Designing a minibinder against ferrous iron transport protein A

A proline in a glycine-rich loop marks the binding site on our target, ferrous iron transport protein A from an Actinomycetota bacterium. Beside it lie strands and helices bearing nonpolar and positively charged side chains. The binder is a helical protein of 72 residues. All structures here are computed, and the verdicts rest on predictions rather than measured affinities.

Target sequence: MDLSGTVKNTEEIEEKTVNPGDNKNISAHDTDKHENLKIIIPLAHTKQGKKYRIENINGGHCMNLRLNSLGIVPGDIVKVIYQGYGGPMTLAVKGAKIALGRGIAHKIEVSEQNF

Starting binder: DEEEEEEEEDDEAYRNFMIAAEMLKAYKNNKDFLRMQVDDAEENLDEDKKEMSKKEFKGLKRYLRILKKLIQ

Co-folded model of the target and the binder:
């Protein structure tokens, strides 16, 4: 079975513009916006020791399949074990440690995990 | 021991590449995952060469060499 078939149709540009555009509308009722903000950042920019929810993997079908097989799945929670200034980062995924190169980590989008 | 002090970048970044290579040895039977890591690093080589110190880039190259041997 072909994984991506006719790619011409999948170039959807509607990634909903995660631009900070909704930041501009906030000043009307800033009190209500604290809890509703969902900040999505690359995994490569996360903080060591914190937990994040996987939101999206922007690496194509093959990368998605391989990461999913390791437990890196949208909707799931991961913990950043090590995030240094250079070199690969380390995650804990379901109790196992996984080293990921920076390019891969940049293609994985996450959000802050609520309590 | 008579080690000279040097830039912090050399100690940390080079070490991180070696630690990651050692950790990834546990995945030697998952060639597809290892190949994904190699492909990612190679895709970014031009930019990394410009932005990394020479010591850090040396670590990256050794990391790639180790991973490629694991794939064989």

Each mutant carries one mutation in the binder and is compared with the working design, the best so far.

Problem: Binder L24, in helix 1, rests against target A99. Following L24→Y, how does predicted binding compare with the starting design's?

Solution: It is far worse. No reliable pose emerges, perhaps because the aromatic ring is too bulky for this spot.

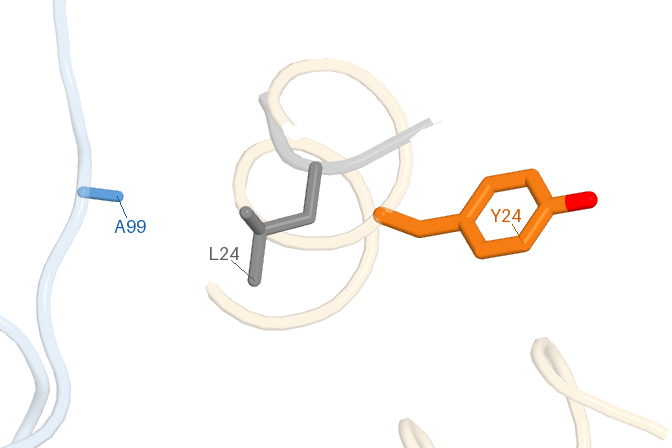
L24→Y beside target A99, with the old side chain gray, the new one orange and target residues blue. Throughout, dashed lines are the polar contacts of just the one model drawn; the text goes by what most predictions agree on, which may be fewer bonds.

Problem: Does L24→K, at the same contact with target A99, compromise predicted binding?

Solution: Yes, severely, again without a dependable pose. Together, these mutants suggest that the position suits a nonpolar side chain of moderate size, so L24 stays.

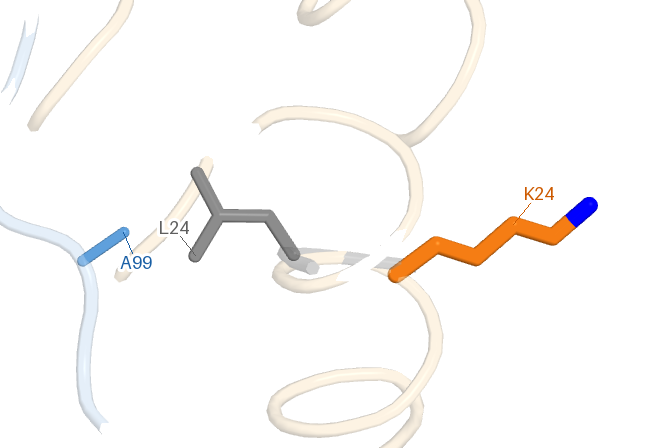
L24→K near target A99, with the mutant overlaid on the earlier pose.

Problem: Binder F33, in helix 2, lies against target L70, I98 and L100. True or false: F33→L would boost predicted affinity.

Solution: True, predicted affinity rises. Of those partners, leucine keeps only L70, but binder M23 now reaches target I98, and binder D40 gains a hydrogen bond to the backbone of target R102. Despite some losses elsewhere, the smaller side chain may let its neighbors settle better. F33→L joins the working design.

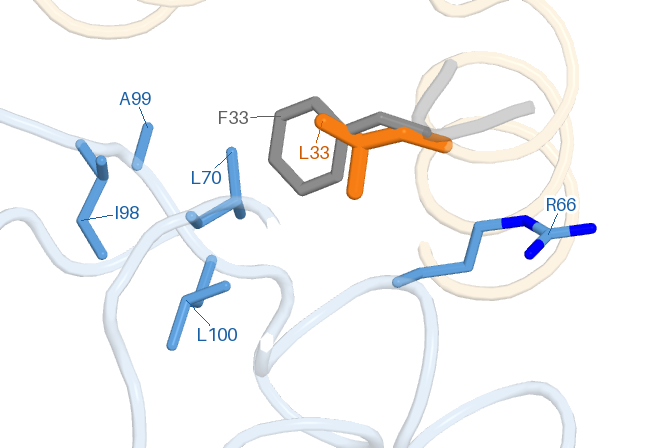
F33→L among target R66, L70, I98, A99 and L100.

Problem: Binder Q37, in helix 2, hydrogen-bonds to the backbone of target A99 and G101 and touches L100. Evaluate Q37→L: better binder, worse binder, or equivalent?

Solution: A better binder, by prediction. Leucine only grazes target L70, A99, L100 and I104, but the binder repositions, and its N16 gains a hydrogen bond to target K97. The benefit may come from this new seating or from matching the nonpolar surroundings. Q37→L is carried forward.

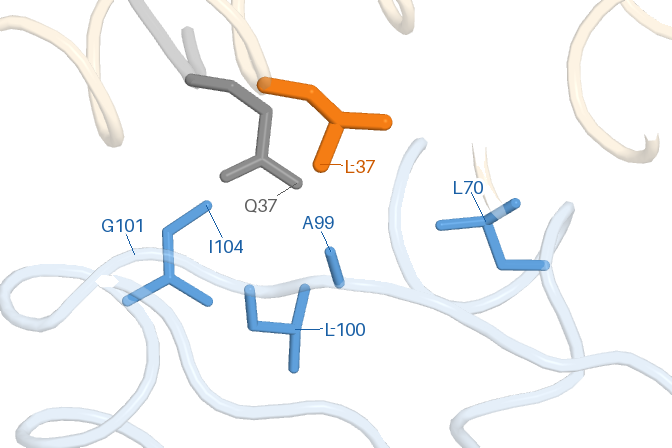
Q37→L with target L70, A99, L100, G101 and I104.

Problem: Binder N44, in helix 2, just brushes target R102. Following N44→Q, how does predicted binding compare with the working design's?

Solution: It is much worse. Glutamine meets target G103, the pose moves, and binder N16 loses its hold on target T90 and K97. The extra length may push the binder out of position.

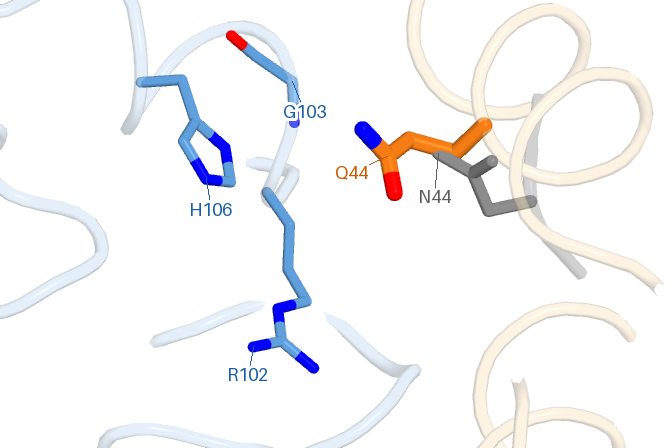
N44→Q near target R102, G103 and H106.

Problem: Binder A26, in helix 1, has no lasting contact with the target. Does A26→K compromise predicted binding?

Solution: No, it roughly matches the working design. Lysine finds no steady partner either, which probably explains the tie. A26 stays.

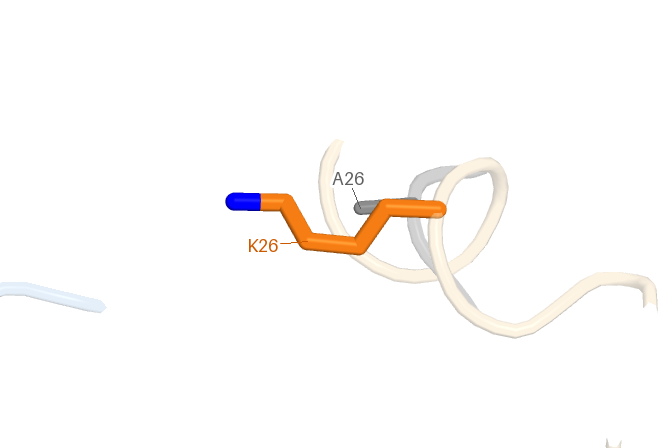
A26→K, with no target residue close enough to draw.

Problem: Binder M23, in helix 1, now touches target A96. True or false: M23→I would boost predicted affinity.

Solution: False; it stays about level. Isoleucine sits against target K97 and I98 in an altered pose, where helix 1 gains contacts with the proline loop but loses the hydrogen bond from binder N16 to target K97. These changes seem to cancel, and M23 remains.

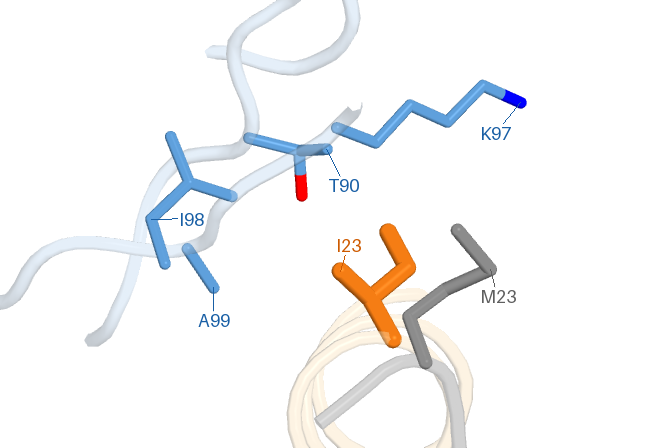
M23→I with target T90, K97, I98 and A99, the old binder overlaid on the new pose.

Problem: Binder F17, in helix 1, leans on target P88 and A99. Evaluate F17→W: better, worse, or equivalent?

Solution: Equivalent in the prediction. The binder shifts, and tryptophan lies against target G87 and P88. Aromatic rings pack well on proline, and either ring appears to serve. F17 is kept.

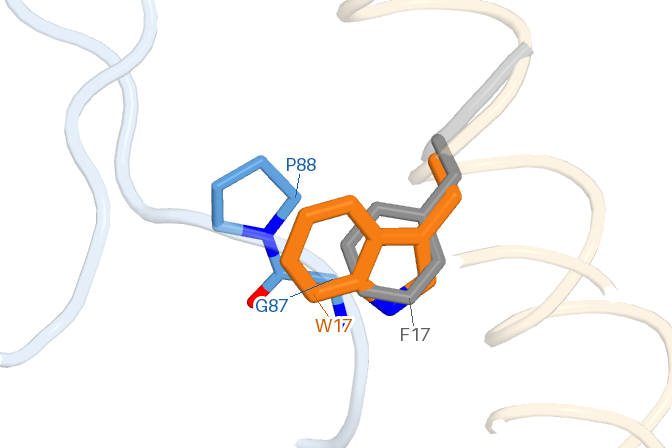
F17→W beside target G87 and P88, the old binder overlaid on the new pose.

Problem: Binder A20, in helix 1, nestles against target I98. Following A20→S, how does predicted binding compare?

Solution: It is comparable. Serine keeps that contact and hydrogen-bonds to the backbone of target K97 and A99. The new bonds may merely repay the cost of taking a hydroxyl out of water. A20 stays.

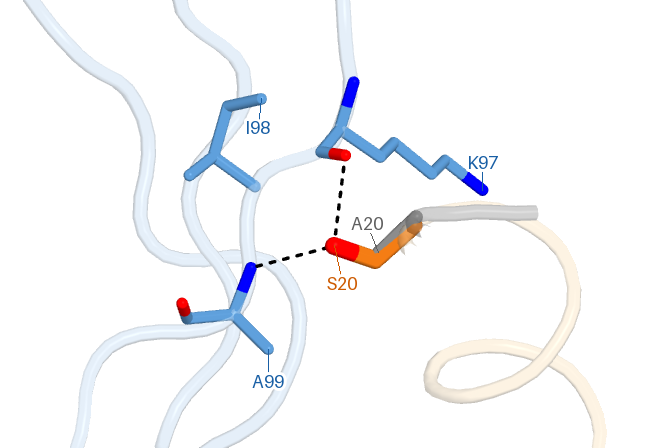
A20→S with target K97, I98 and A99.

Problem: Binder L33 rests on target R66 and L70. Does L33→R compromise predicted binding?

Solution: Yes, badly, and no convincing pose is found. Arginine would bring a positive charge next to target R66 and the nonpolar L70, a likely mismatch that phenylalanine and leucine both avoid.

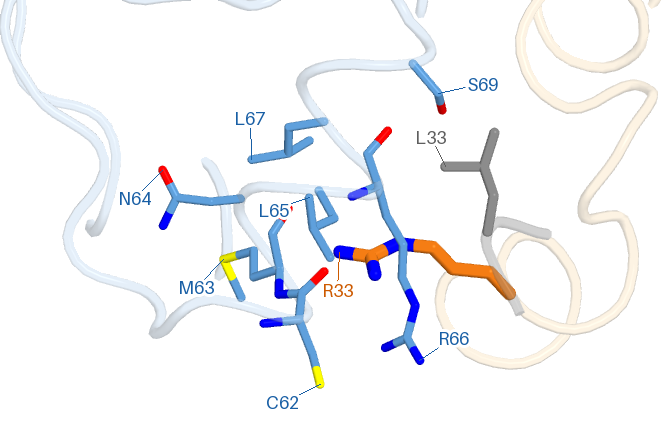
L33→R near target M63, R66, L67 and S69, with the mutant overlaid on the earlier pose.

Problem: Binder E9, in helix 1, makes no persistent target contact. True or false: E9→K would boost predicted affinity.

Solution: False; it is essentially unchanged. Lysine also stays unengaged, so the charge here seems to matter little. E9 remains.

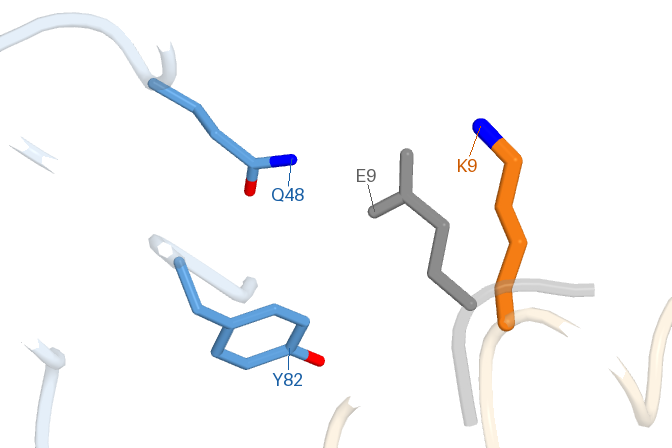
E9→K with target Q48 and Y82.

Problem: Binder D40, in helix 2, fits against target G101, G103 and I104 and hydrogen-bonds to their backbone. Evaluate D40→R: better, worse, or equivalent?

Solution: A far worse binder in the prediction, with no trustworthy pose. Aspartate probably caps the start of a target helix, accepting hydrogen bonds from exposed backbone NH groups. Arginine, long and positive, cannot play that part.

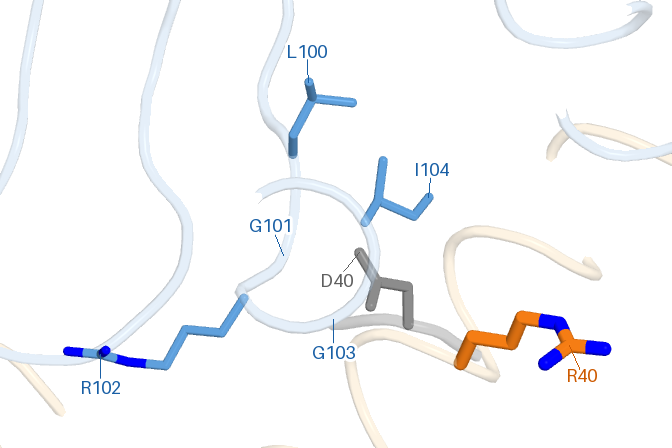
D40→R near target L100, G101, R102, G103 and I104, with the mutant overlaid on the earlier pose.

Problem: Binder L37 lightly contacts target L70, A99, L100 and I104. Following L37→N, how does predicted binding compare?

Solution: It is much worse, and the pose becomes uncertain. Polarity alone cannot explain this, since glutamine was tolerated earlier. Asparagine may be too short for glutamine's hydrogen bonds while lacking leucine's nonpolar surface, and it is less suited to a helix.

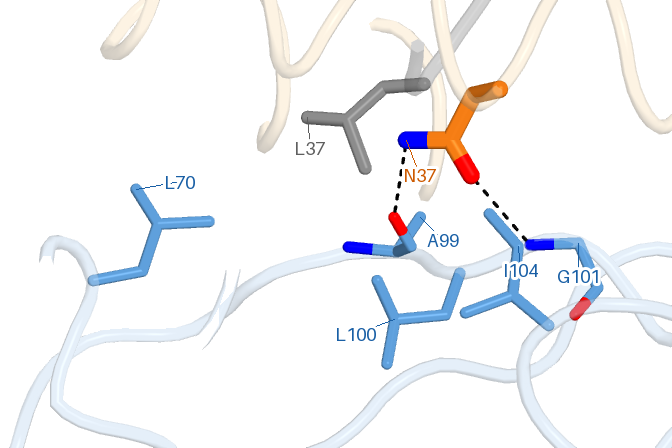
L37→N with target L70, A99, L100, G101 and I104.

Problem: Binder M52, in the loop after helix 2, lies across target G86 and G87. Does M52→E compromise predicted binding?

Solution: Yes, heavily. Glutamate keeps no steady target contact, and the binder moves. Glycines leave flat backbone exposed, which flexible methionine can cover, whereas a carboxylate probably prefers water.

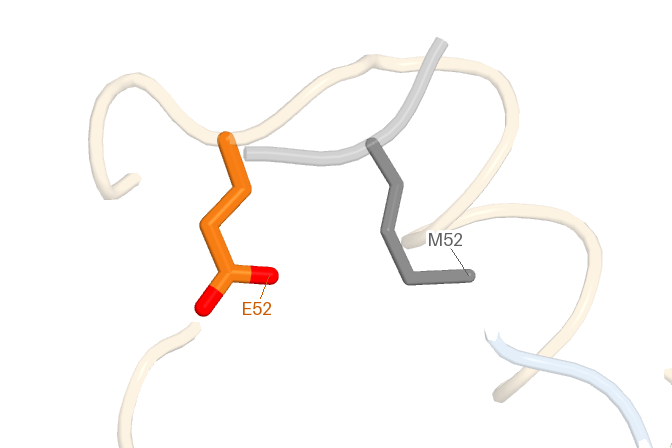
M52→E, the old binder overlaid on the new pose, with no target residue close enough to draw.

Problem: Consider M52 on target G86 and G87 again. True or false: M52→H would boost predicted affinity.

Solution: False; it falls sharply. Histidine also loses contact, and binder D48 gives up its hydrogen bond to the backbone of target G87. Both replacements suggest that this loop favors a pliable, nonpolar partner.

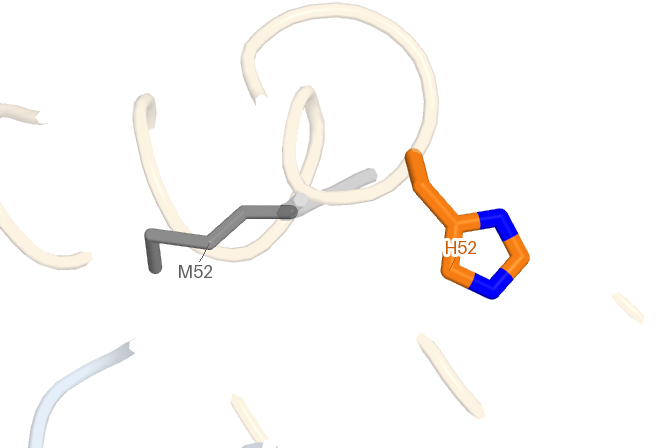
M52→H, the old binder overlaid on the new pose, with no target residue close enough to draw.

Problem: Binder M36, in helix 2, sits among target M63, R66, L67 and I104. Evaluate M36→R: better, worse, or equivalent?

Solution: Far worse by prediction, with no reliable pose. The likely cause is a charge forced into a largely nonpolar patch already bordered by the positive R66.

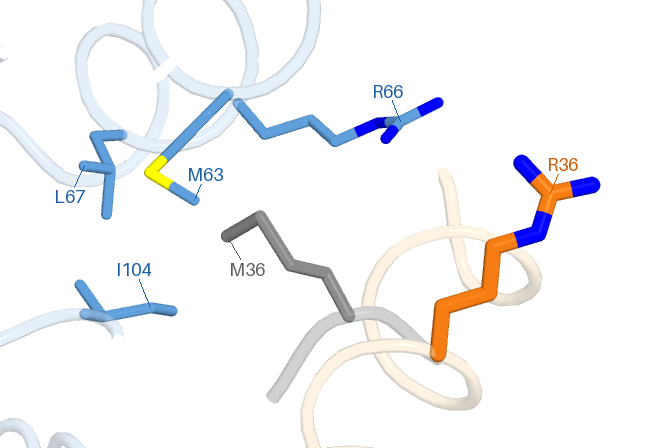
M36→R near target M63, R66, L67 and I104, with the mutant overlaid on the earlier pose.

The best design overall carries F33→L and Q37→L. It is predicted to bind far better than the starting design, and its interface is modelled with confidence.

Final binder: DEEEEEEEEDDEAYRNFMIAAEMLKAYKNNKDLLRMLVDDAEENLDEDKKEMSKKEFKGLKRYLRILKKLIQ

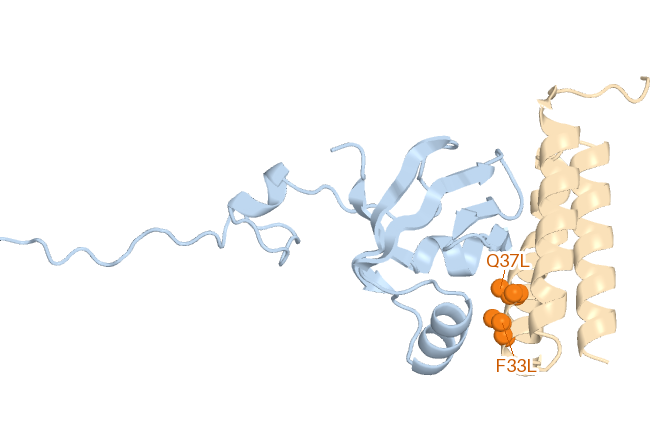
The final complex, with the target pale blue, the binder pale orange and the side chains that differ from the start as orange spheres.

What does this target want? The predictions favor nonpolar side chains along binder helix 2: leucine at 33 against target R66 and L70, methionine at 36 among target M63, L67 and I104, and leucine at 37. They also favor aspartate at 40, bonding to the target backbone around G103, and methionine at 52 over target G86 and G87. Salt bridges from binder D32 to target R66 and from binder D48 to target R102 flank these contacts in the model, though neither was tested by mutation.

Binder helix 1 allows more choice: either tested aromatic at 17 against target P88, alanine or serine at 20, and methionine or isoleucine at 23. Positions 9 and 26 accept lysine without gain. The predictions argue against arginine at 33, 36 or 40, tyrosine or lysine in place of L24, asparagine at 37, glutamine in place of N44, and glutamate or histidine at 52.